# Fitting a minibinder to Immunity protein 26

The site on Immunity protein 26 from Capnocytophaga poses a problem of mixed chemistry. Hydrophobic side chains lie among charged and polar ones, many of them on loops. A binder has to cover the greasy surfaces while leaving each polar group either a partner or access to water.

Target sequence: MKKHLLEGKVIGIPLGEQLFLTGLITRQNKDILLGYFFKQTYRNLPTITEWKPSEVCLICLFSALGIKNKEWEIIGDFPMWNRQEWEVPTFKLRDPINESVYYAIAYDDNIISSKRYRITEEEAEKYYRDGIYGYKAVEAVLSNKI

Starting minibinder, 74 residues: GVRIFEKDGYIFAVAEKEGYLVILQKHADGGFPEFFMYDKDFNLLEYKLSEYDPREEDIDDVFDEEIEKYRESQ

Modelled complex:
């Protein structure tokens, strides 16, 4: 079975009537996906030949469930896909017990394992939040960014 | 025993077991839970993503398994 079946796929995220955002799946570990989500909105999803990446508004780990259940549409394979151009970013974690403590969470290139180290709150401001979003949570976060 | 509660948009399962504080937390909006383990002084010993939901009936056994895995890795 091919290891990274969804890697390089462009996806459409429905946010309402005639309102879509798009994303690019850059890593896959089983049903856990790494997505770059783009600010450009669409009334109707573009074809893969029309699509190009716009300003990134969210990078997160998320569940493949929305794709598997066909609520999120696969637009196609990004023609200019080059894995090395789409790094796995460092994420932030706030300690739920010691709420003044933040960590950086650095995943390996296949998002299988991670390392953590302490960072300042100021450093944490640069990073997206760690954790695997359900696809509905991704929709909610994206809705707040448009 | 295991205590389950919601706070600040998260669902938590929390227990004190064998001298550790063990926590599963999950976004109320969905996603995969995160596992935390602390020593008696609340130093974070282990953090990882989990497939187990805080509300599952066998969370007590999950915590036992995670503690054992940690001990074996030391």
């Amino acid at each position: 079975m091919k290891k990274h079946l969804l890697e390089g796929k462009v996806i459409g995220i429905p946010l309402g009537e005639q309102l879509f955002l798009t994303g690019l799946i850059t890593r896959q570990n089983k049903d856990i996906l790494l997505g770059y989500f783009f600010k450009q909105t669409y009334r109707n999803l573009p074809t893969i030949t029309e699509w190009k990446p716009s300003e990134v508004c969210l990078i997160c780990l998320f569940s493949a469930l929305g794709i598997k259940n066909k609520e999120w549409e696969i637009i196609g394979d990004f023609p200019m896909w080059n894995r090395q151009e789409w790094e796995v970013p460092t994420f932030k974690l706030r300690d739920p017990i010691n709420e003044s403590v933040y960590y950086a969470i650095a995943y390996d290139d296949n998002i299988i394992s991670s390392k953590r180290y302490r960072i300042t709150e100021e450093e944490a401001e640069k990073y997206y939040r760690d954790g695997i979003y359900g696809y509905k949570a991704v929709e909610a976060v994206l809705s707040n960014k448009i | 025993g295991v205590r389950i509660f919601e706070k600040d948009g998260y669902i938590f399962a929390v227990a004190e077991k064998e001298g550790y504080l063990v926590i599963l937390q999950k976004h109320a909006d969905g996603g995969f839970p995160e596992f935390f383990m602390y020593d008696k002084d609340f130093n974070l010993l282990e953090y990882k993503l989990s497939e187990y939901d805080p509300r599952e009936e066998d969370i007590d056994d999950v915590f036992d398994e995670e503690i054992e895995k940690y001990r074996e890795s030391q």

All structures and binding effects here come from computation, with no measurement behind them. Each variant is built on the best design so far and ranked against it. Mutations always refer to the binder.

1. Would G30H+E34I+Y38R disrupt binding? G30 lies in a loop, and E34 and Y38 on strand 4. Their contacts are unknown because the starting design cannot be placed reliably on the target. Yes, predicted binding suffers. The variant's placement is also uncertain, so no contact explains the loss, and the start is kept.

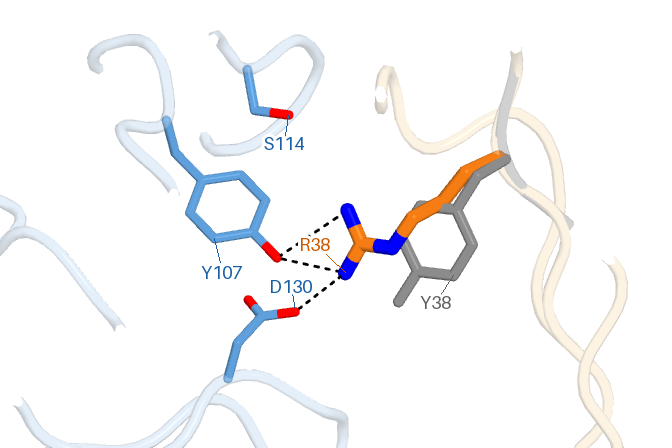
Y38R near target Y107, S114 and D130 (blue), with the old side chain gray, the new one orange and the old binder overlaid on the new pose. Each close-up shows one of several predicted models, with close polar atoms joined by dashes; the description keeps to bonds found in a majority of the models.

2. Should F36M, on strand 4, go into the affinity-maturation round? No; it seems to undermine modelled binding. No dependable pose emerges, but a flexible methionine may be a poor substitute for a flat, rigid ring here.

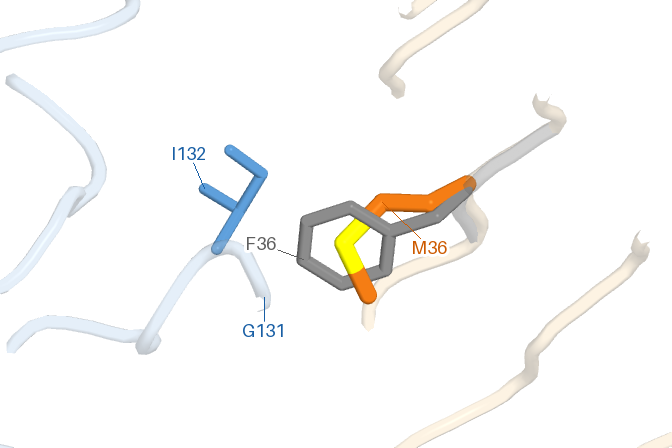
F36M near target G131 and I132, with the old binder overlaid on the new pose.

3. Is F36Q+L45A, on strands 4 and 5, a weaker or stronger partner for the target? Weaker, the prediction suggests. Both mutations remove hydrophobic surface, which could cost packing, though the binding geometry remains unresolved.

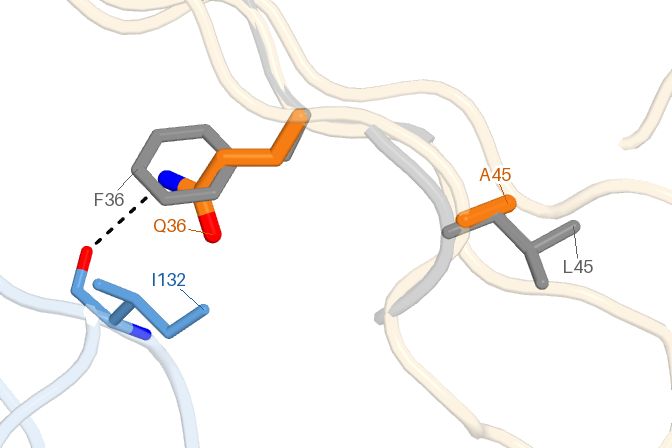
F36Q+L45A near target I132, with the old binder overlaid on the new pose.

4. Would you expect E46N, which removes a negative charge from strand 5, to destabilise the complex? No, predicted stability stays about the same. The charge seems to matter little in this still poorly placed binder, and the mutation is not carried forward.

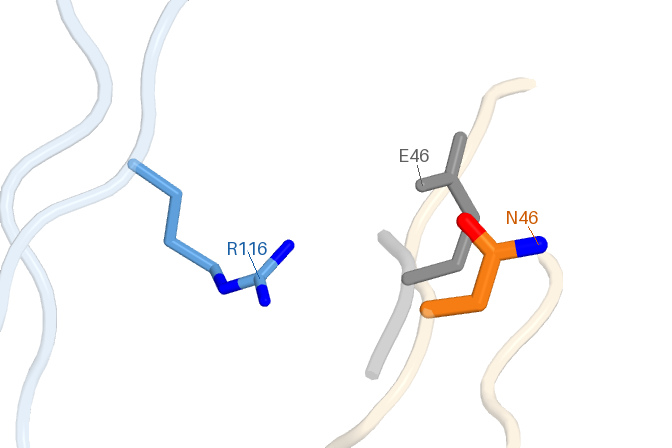
E46N beside target R116.

5. Would Y47H, also on strand 5, disrupt binding? Yes, binding is predicted to weaken. There are no trustworthy contacts to inspect, but histidine's smaller, more polar ring may supply less packing than tyrosine's.

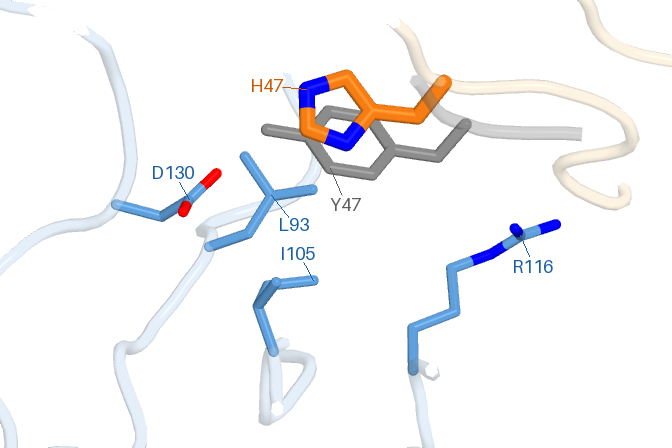
Y47H among target L93, I105, R116 and D130.

6. Should F36M+L44I, pairing the strand 4 methionine with a loop mutation, go into affinity maturation? No; computed binding declines, and the pose stays uncertain. F36M was unfavourable alone, and rebranching the side chain at 44 evidently does not rescue it.

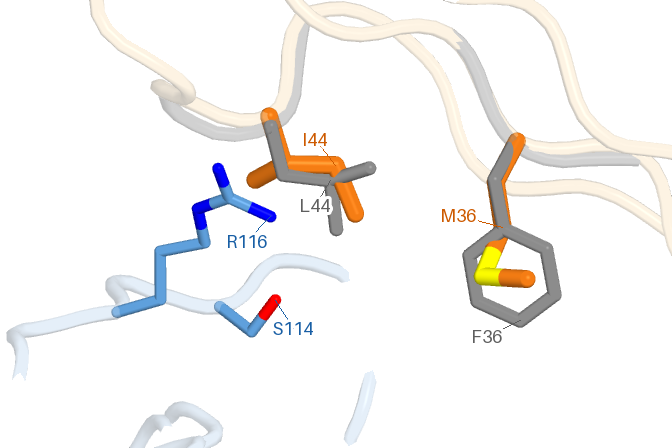
F36M+L44I near target S114 and R116, with the old binder overlaid on the new pose.

7. Does Y47W, with a larger ring on strand 5, make a weaker or stronger partner? Weaker, it appears from the model, again without a clear pose. Since histidine and tryptophan both fall short, tyrosine's particular shape or its hydroxyl may matter. The start remains the best design so far.

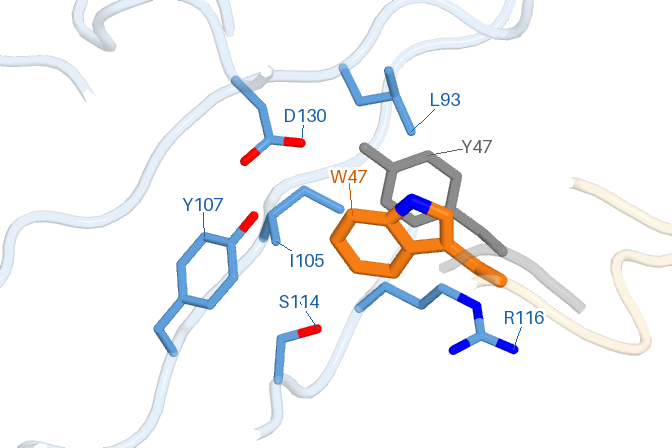
Y47W among target L93, I105, Y107, R116 and D130.

8. Would you expect Y10L+D29L+F42K, changing strand 2 and two loop positions, to destabilise the complex? No, the modelled complex is stabilised and now has a definite pose. Binder L29 rests against target A137, while L10 only grazes target R129. Binder K42 lies against target I97 and makes a backbone hydrogen bond to target N98. Leucine may suit the small, nonpolar A137 better than aspartate does, but no mutation can be credited alone. All three carry forward.

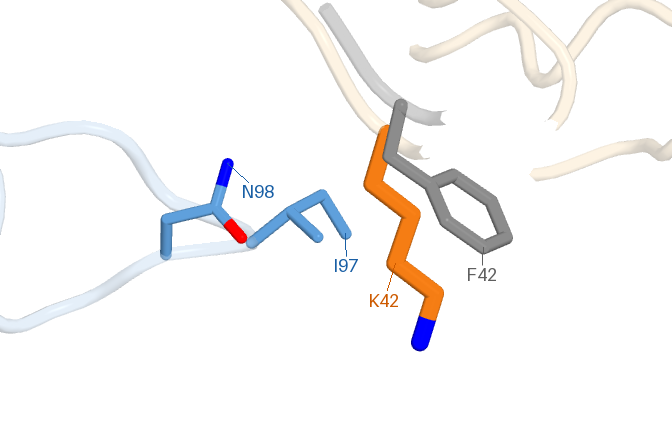
F42K beside target I97 and N98.

9. Binder F32, in a loop, packs against target I32, S63 and I132 and shares a backbone hydrogen bond with I132. Binder Y38 hydrogen-bonds to target D95 and leans on D95 and I97. Would F32V+Y38E disrupt binding? Yes, predicted binding drops, and the pose becomes unreliable. Glutamate near D95 probably brings repulsion, though the smaller valine could contribute too.

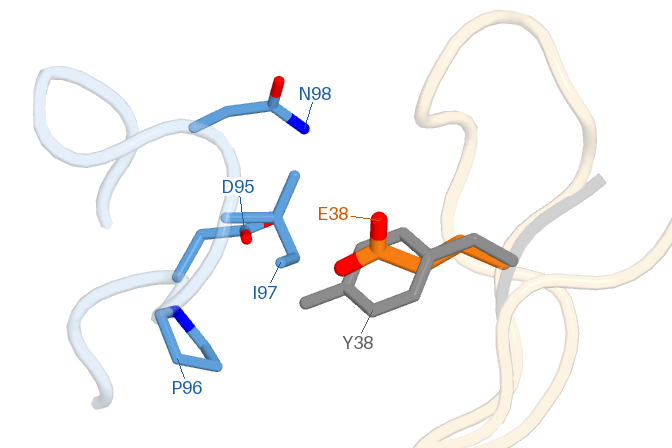
Y38E near target D95, P96, I97 and N98, with the variant overlaid on the earlier pose.

10. Binder I23, on strand 3, touches target I97, F32 sits against target I32, S63 and I132, and F36 covers target L93 and P96. Should I23F+F32I+F36L go into affinity maturation? No; it seems to undermine computed binding severely, leaving no credible pose. All three residues stay hydrophobic, which suggests that shape matters as well as greasiness.

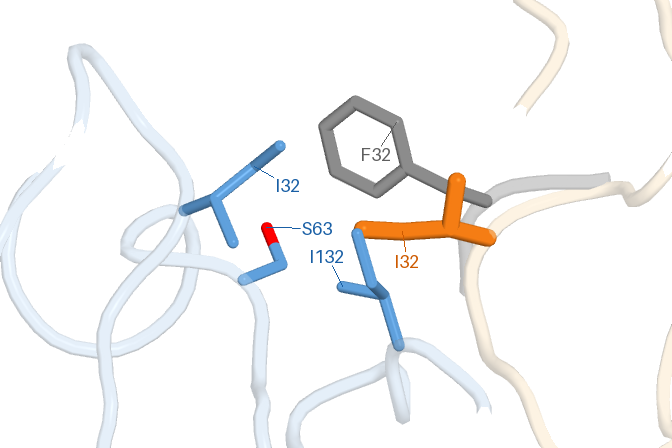
Binder F32I near target I32, S63 and I132, with the variant overlaid on the earlier pose.

11. On strand 3, binder L21 packs against target I97, and Q25 just reaches target P96 and R129. Is L21W+Q25V a weaker or stronger partner? Apparently neither, by prediction. W21 only brushes target I97, and V25 makes no lasting contact. These positions seem to have some latitude, but neither mutation is kept.

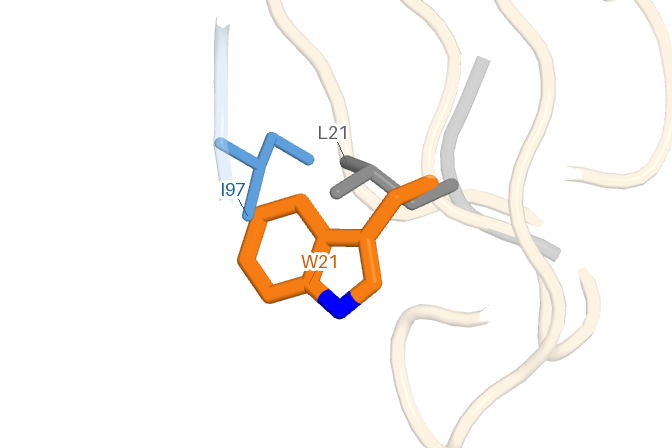
L21W beside target I97.

12. Binder K7, on strand 1, forms a salt bridge with target E99, while F36 lies on target L93 and P96. Would you expect K7L+F36H to destabilise the complex? Yes, the predicted loss is large, and the binder has no settled placement. Leucine cannot keep the charge pair, and histidine probably suits the nonpolar patch less well. Either could be responsible.

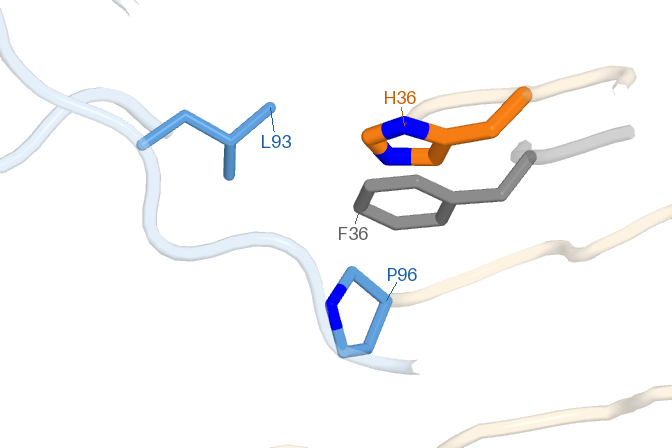
F36H beside target L93 and P96.

13. Binder G31, in a loop, skims target I132, Y133 and G134, and E34 lightly touches the target stretch from R129 to I132. Would G31F+E34H disrupt binding? No, modelled binding looks undisturbed. F31 grazes target I132 and G134, and H34 packs against target G131. Binder L44 gains a backbone hydrogen bond to target R116, but binder H27, F32 and K42 lose their packing with target A137, I32 and I97, respectively. Gains and losses may cancel, and the pair is set aside.

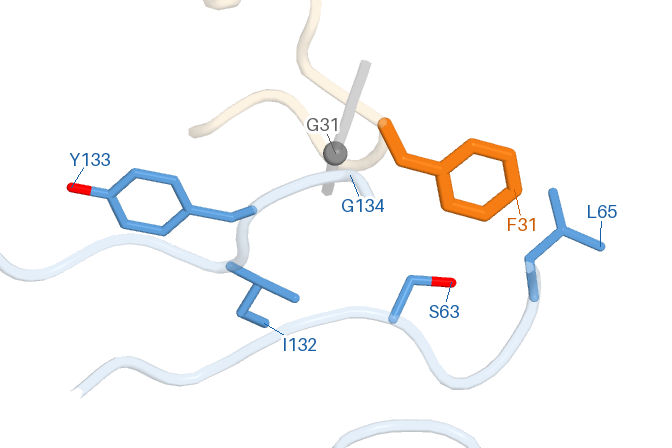
G31F among target S63, L65, I132, Y133 and G134.

14. Binder L21 contacts target I97, and L44 nestles against target Y103 and R116. Should L21F+L44Q go into affinity maturation? No; predicted binding weakens, and the pose is in doubt. Position 21 accepted a large ring alongside Q25V, so suspicion leans toward the polar glutamine, although this variant does not isolate it.

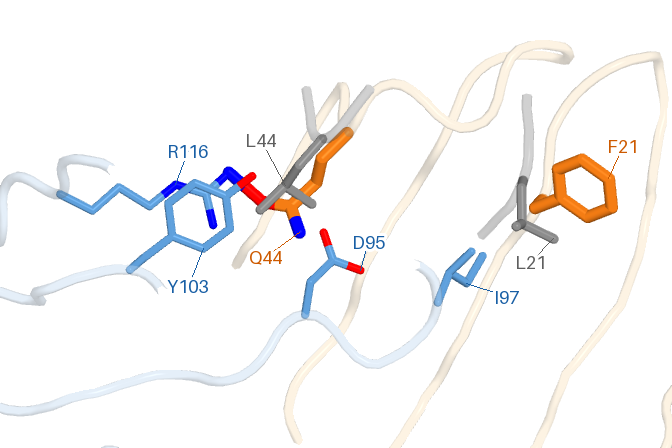
L21F+L44Q near target D95, I97, Y103 and R116.

15. Binder L10 makes only glancing contact with target R129. Is L10Y, which restores the starting residue, a weaker or stronger partner? Stronger, according to the prediction. Tyrosine both packs against R129 and hydrogen-bonds to it, a combination that leucine's side chain cannot offer and the likely source of the gain. This becomes the best design so far, retaining D29L and F42K.

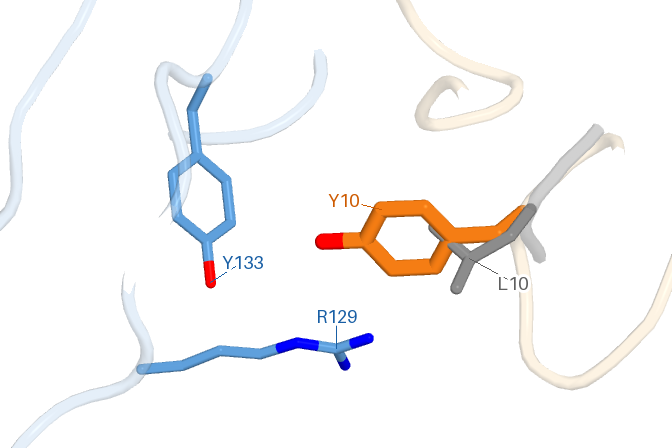
L10Y beside target R129 and Y133.

16. Binder L29 now rests on K136 and A137 in a target helix, while K42 touches target I97 and makes its backbone hydrogen bond to N98. Would you expect L29Y+K42N to destabilise the complex? Yes, computed stability falls sharply, with no convincing pose. Tyrosine may be too bulky against the helix, or asparagine too short to replace lysine's hydrocarbon stem.

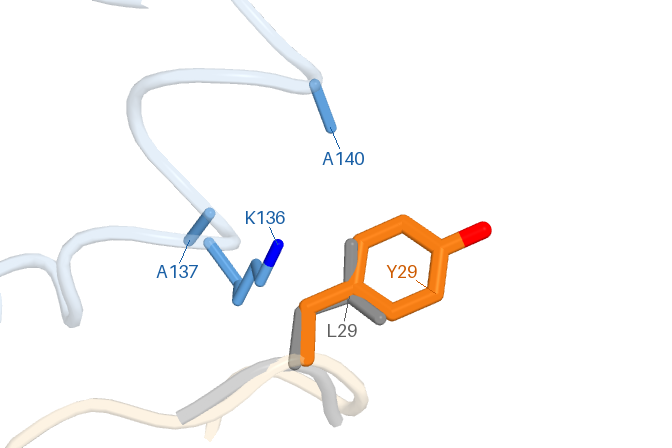
L29Y beside target K136, A137 and A140.

17. Binder K42 engages target I97 and N98; on strand 5, L45 brushes target R116 and L49 packs against target I132. Would K42I+L45F+L49A disrupt binding? Yes, binding is expected to weaken. I42 and A49 hold no steady contacts, and F45 still only brushes R116. Binder E51 gains a hydrogen bond to target S63, but binder Y47 loses its packing with target L93. The lost contacts probably outweigh the new bond.

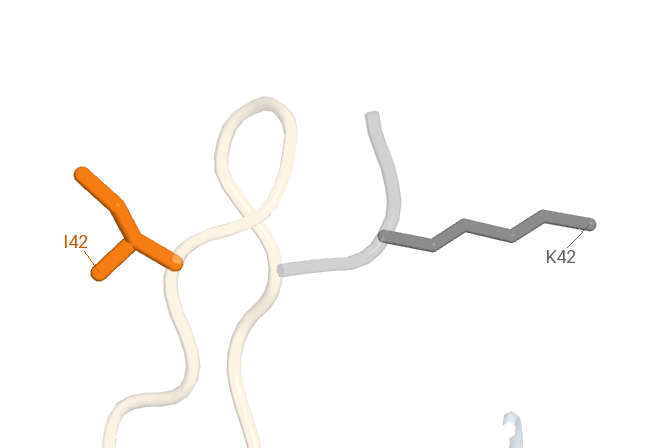
K42I, with the old binder overlaid on the new pose and no target residue close enough to draw.

18. Binder F12, on strand 2, grazes target P96, Y38 engages target D95 and I97, and L44 meets target Y103 and R116. Should F12M+Y38L+L44G go into affinity maturation? No; modelled binding is far worse, and the binder cannot be placed with confidence. Losing both tyrosine's hydrogen bond and the whole side chain at 44 is a plausible cause.

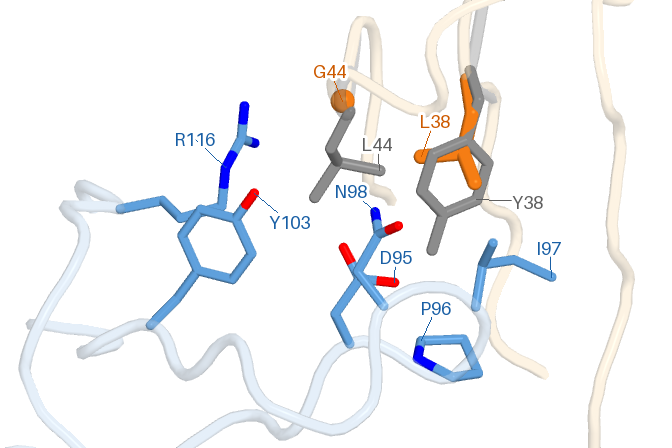
Y38L+L44G near target D95, I97, Y103 and R116, with the variant overlaid on the earlier pose.

19. Binder F32 packs against target I32 and I132 and pairs with the I132 backbone, while loop residue S50 has no consistent target contact. Is F32L+S50L a weaker or stronger partner? Much stronger, the prediction indicates. L32 keeps the packing and backbone bond with I132, and L50 still has no regular partner. Elsewhere, binder E34 gains a salt bridge with target R129, and both E34 and L49 gain packing against target G131. The smaller residue at 32 may let the binder settle closer to this loop, though S50L could help indirectly. Both are kept.

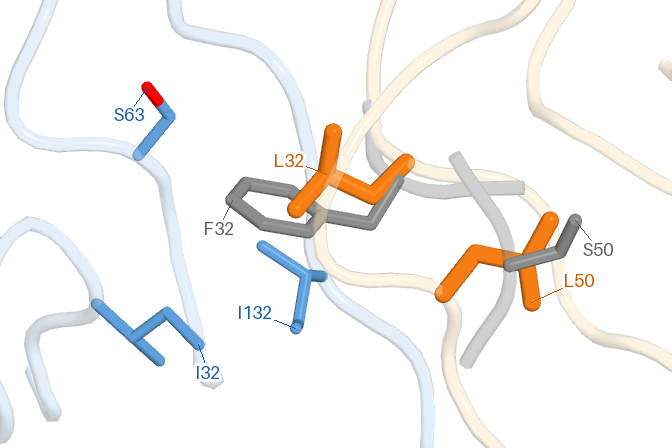
F32L+S50L with target I32, S63 and I132.

The best design overall differs from the start by D29L+F32L+F42K+S50L. It ranks far above the start, and its interface is predicted with confidence.

Final sequence: GVRIFEKDGYIFAVAEKEGYLVILQKHALGGLPEFFMYDKDKNLLEYKLLEYDPREEDIDDVFDEEIEKYRESQ

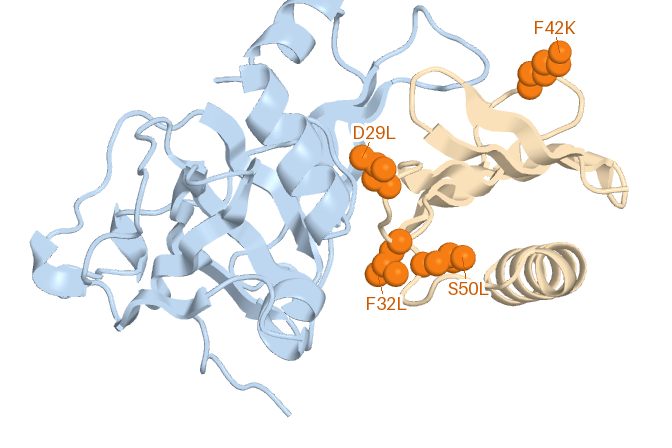
The whole final complex, with the target pale blue, the binder pale orange and side chains that differ from the start as orange spheres.

What does this target want from a binder? The predictions favour well-fitted hydrophobic cover for target L93, P96 and I97. Binder F36 covers the first two, while L21, I23, Y38 and K42 gather around I97. Leucines serve elsewhere: binder L29 against target K136 and A137, L44 against target Y103 and R116, and L32 and L49 against target I132. Binder H27 adds packing with target Y133 and A137.

Around this packing, the models favour matched polar groups. Binder tyrosines 10, 38 and 47 hydrogen-bond to target R129, D95 and D130, respectively. Binder K7, E34 and E51 form salt bridges with target E99, R129 and K30, and the backbones of binder G30 and L32 pair with target G134 and I132.

Single mutations give the firmest guidance, favouring tyrosine at 10 and 47 and phenylalanine at 36, although the comparisons at 36 and 47 lack a reliable pose. More tentatively, the combined variants argue against an acid facing target D95, a polar or missing side chain at 44, a bulky ring at 29, and replacing the lysines at 7 and 42. Even among hydrophobic residues, the predictions favour choosing by shape over simply adding bulk.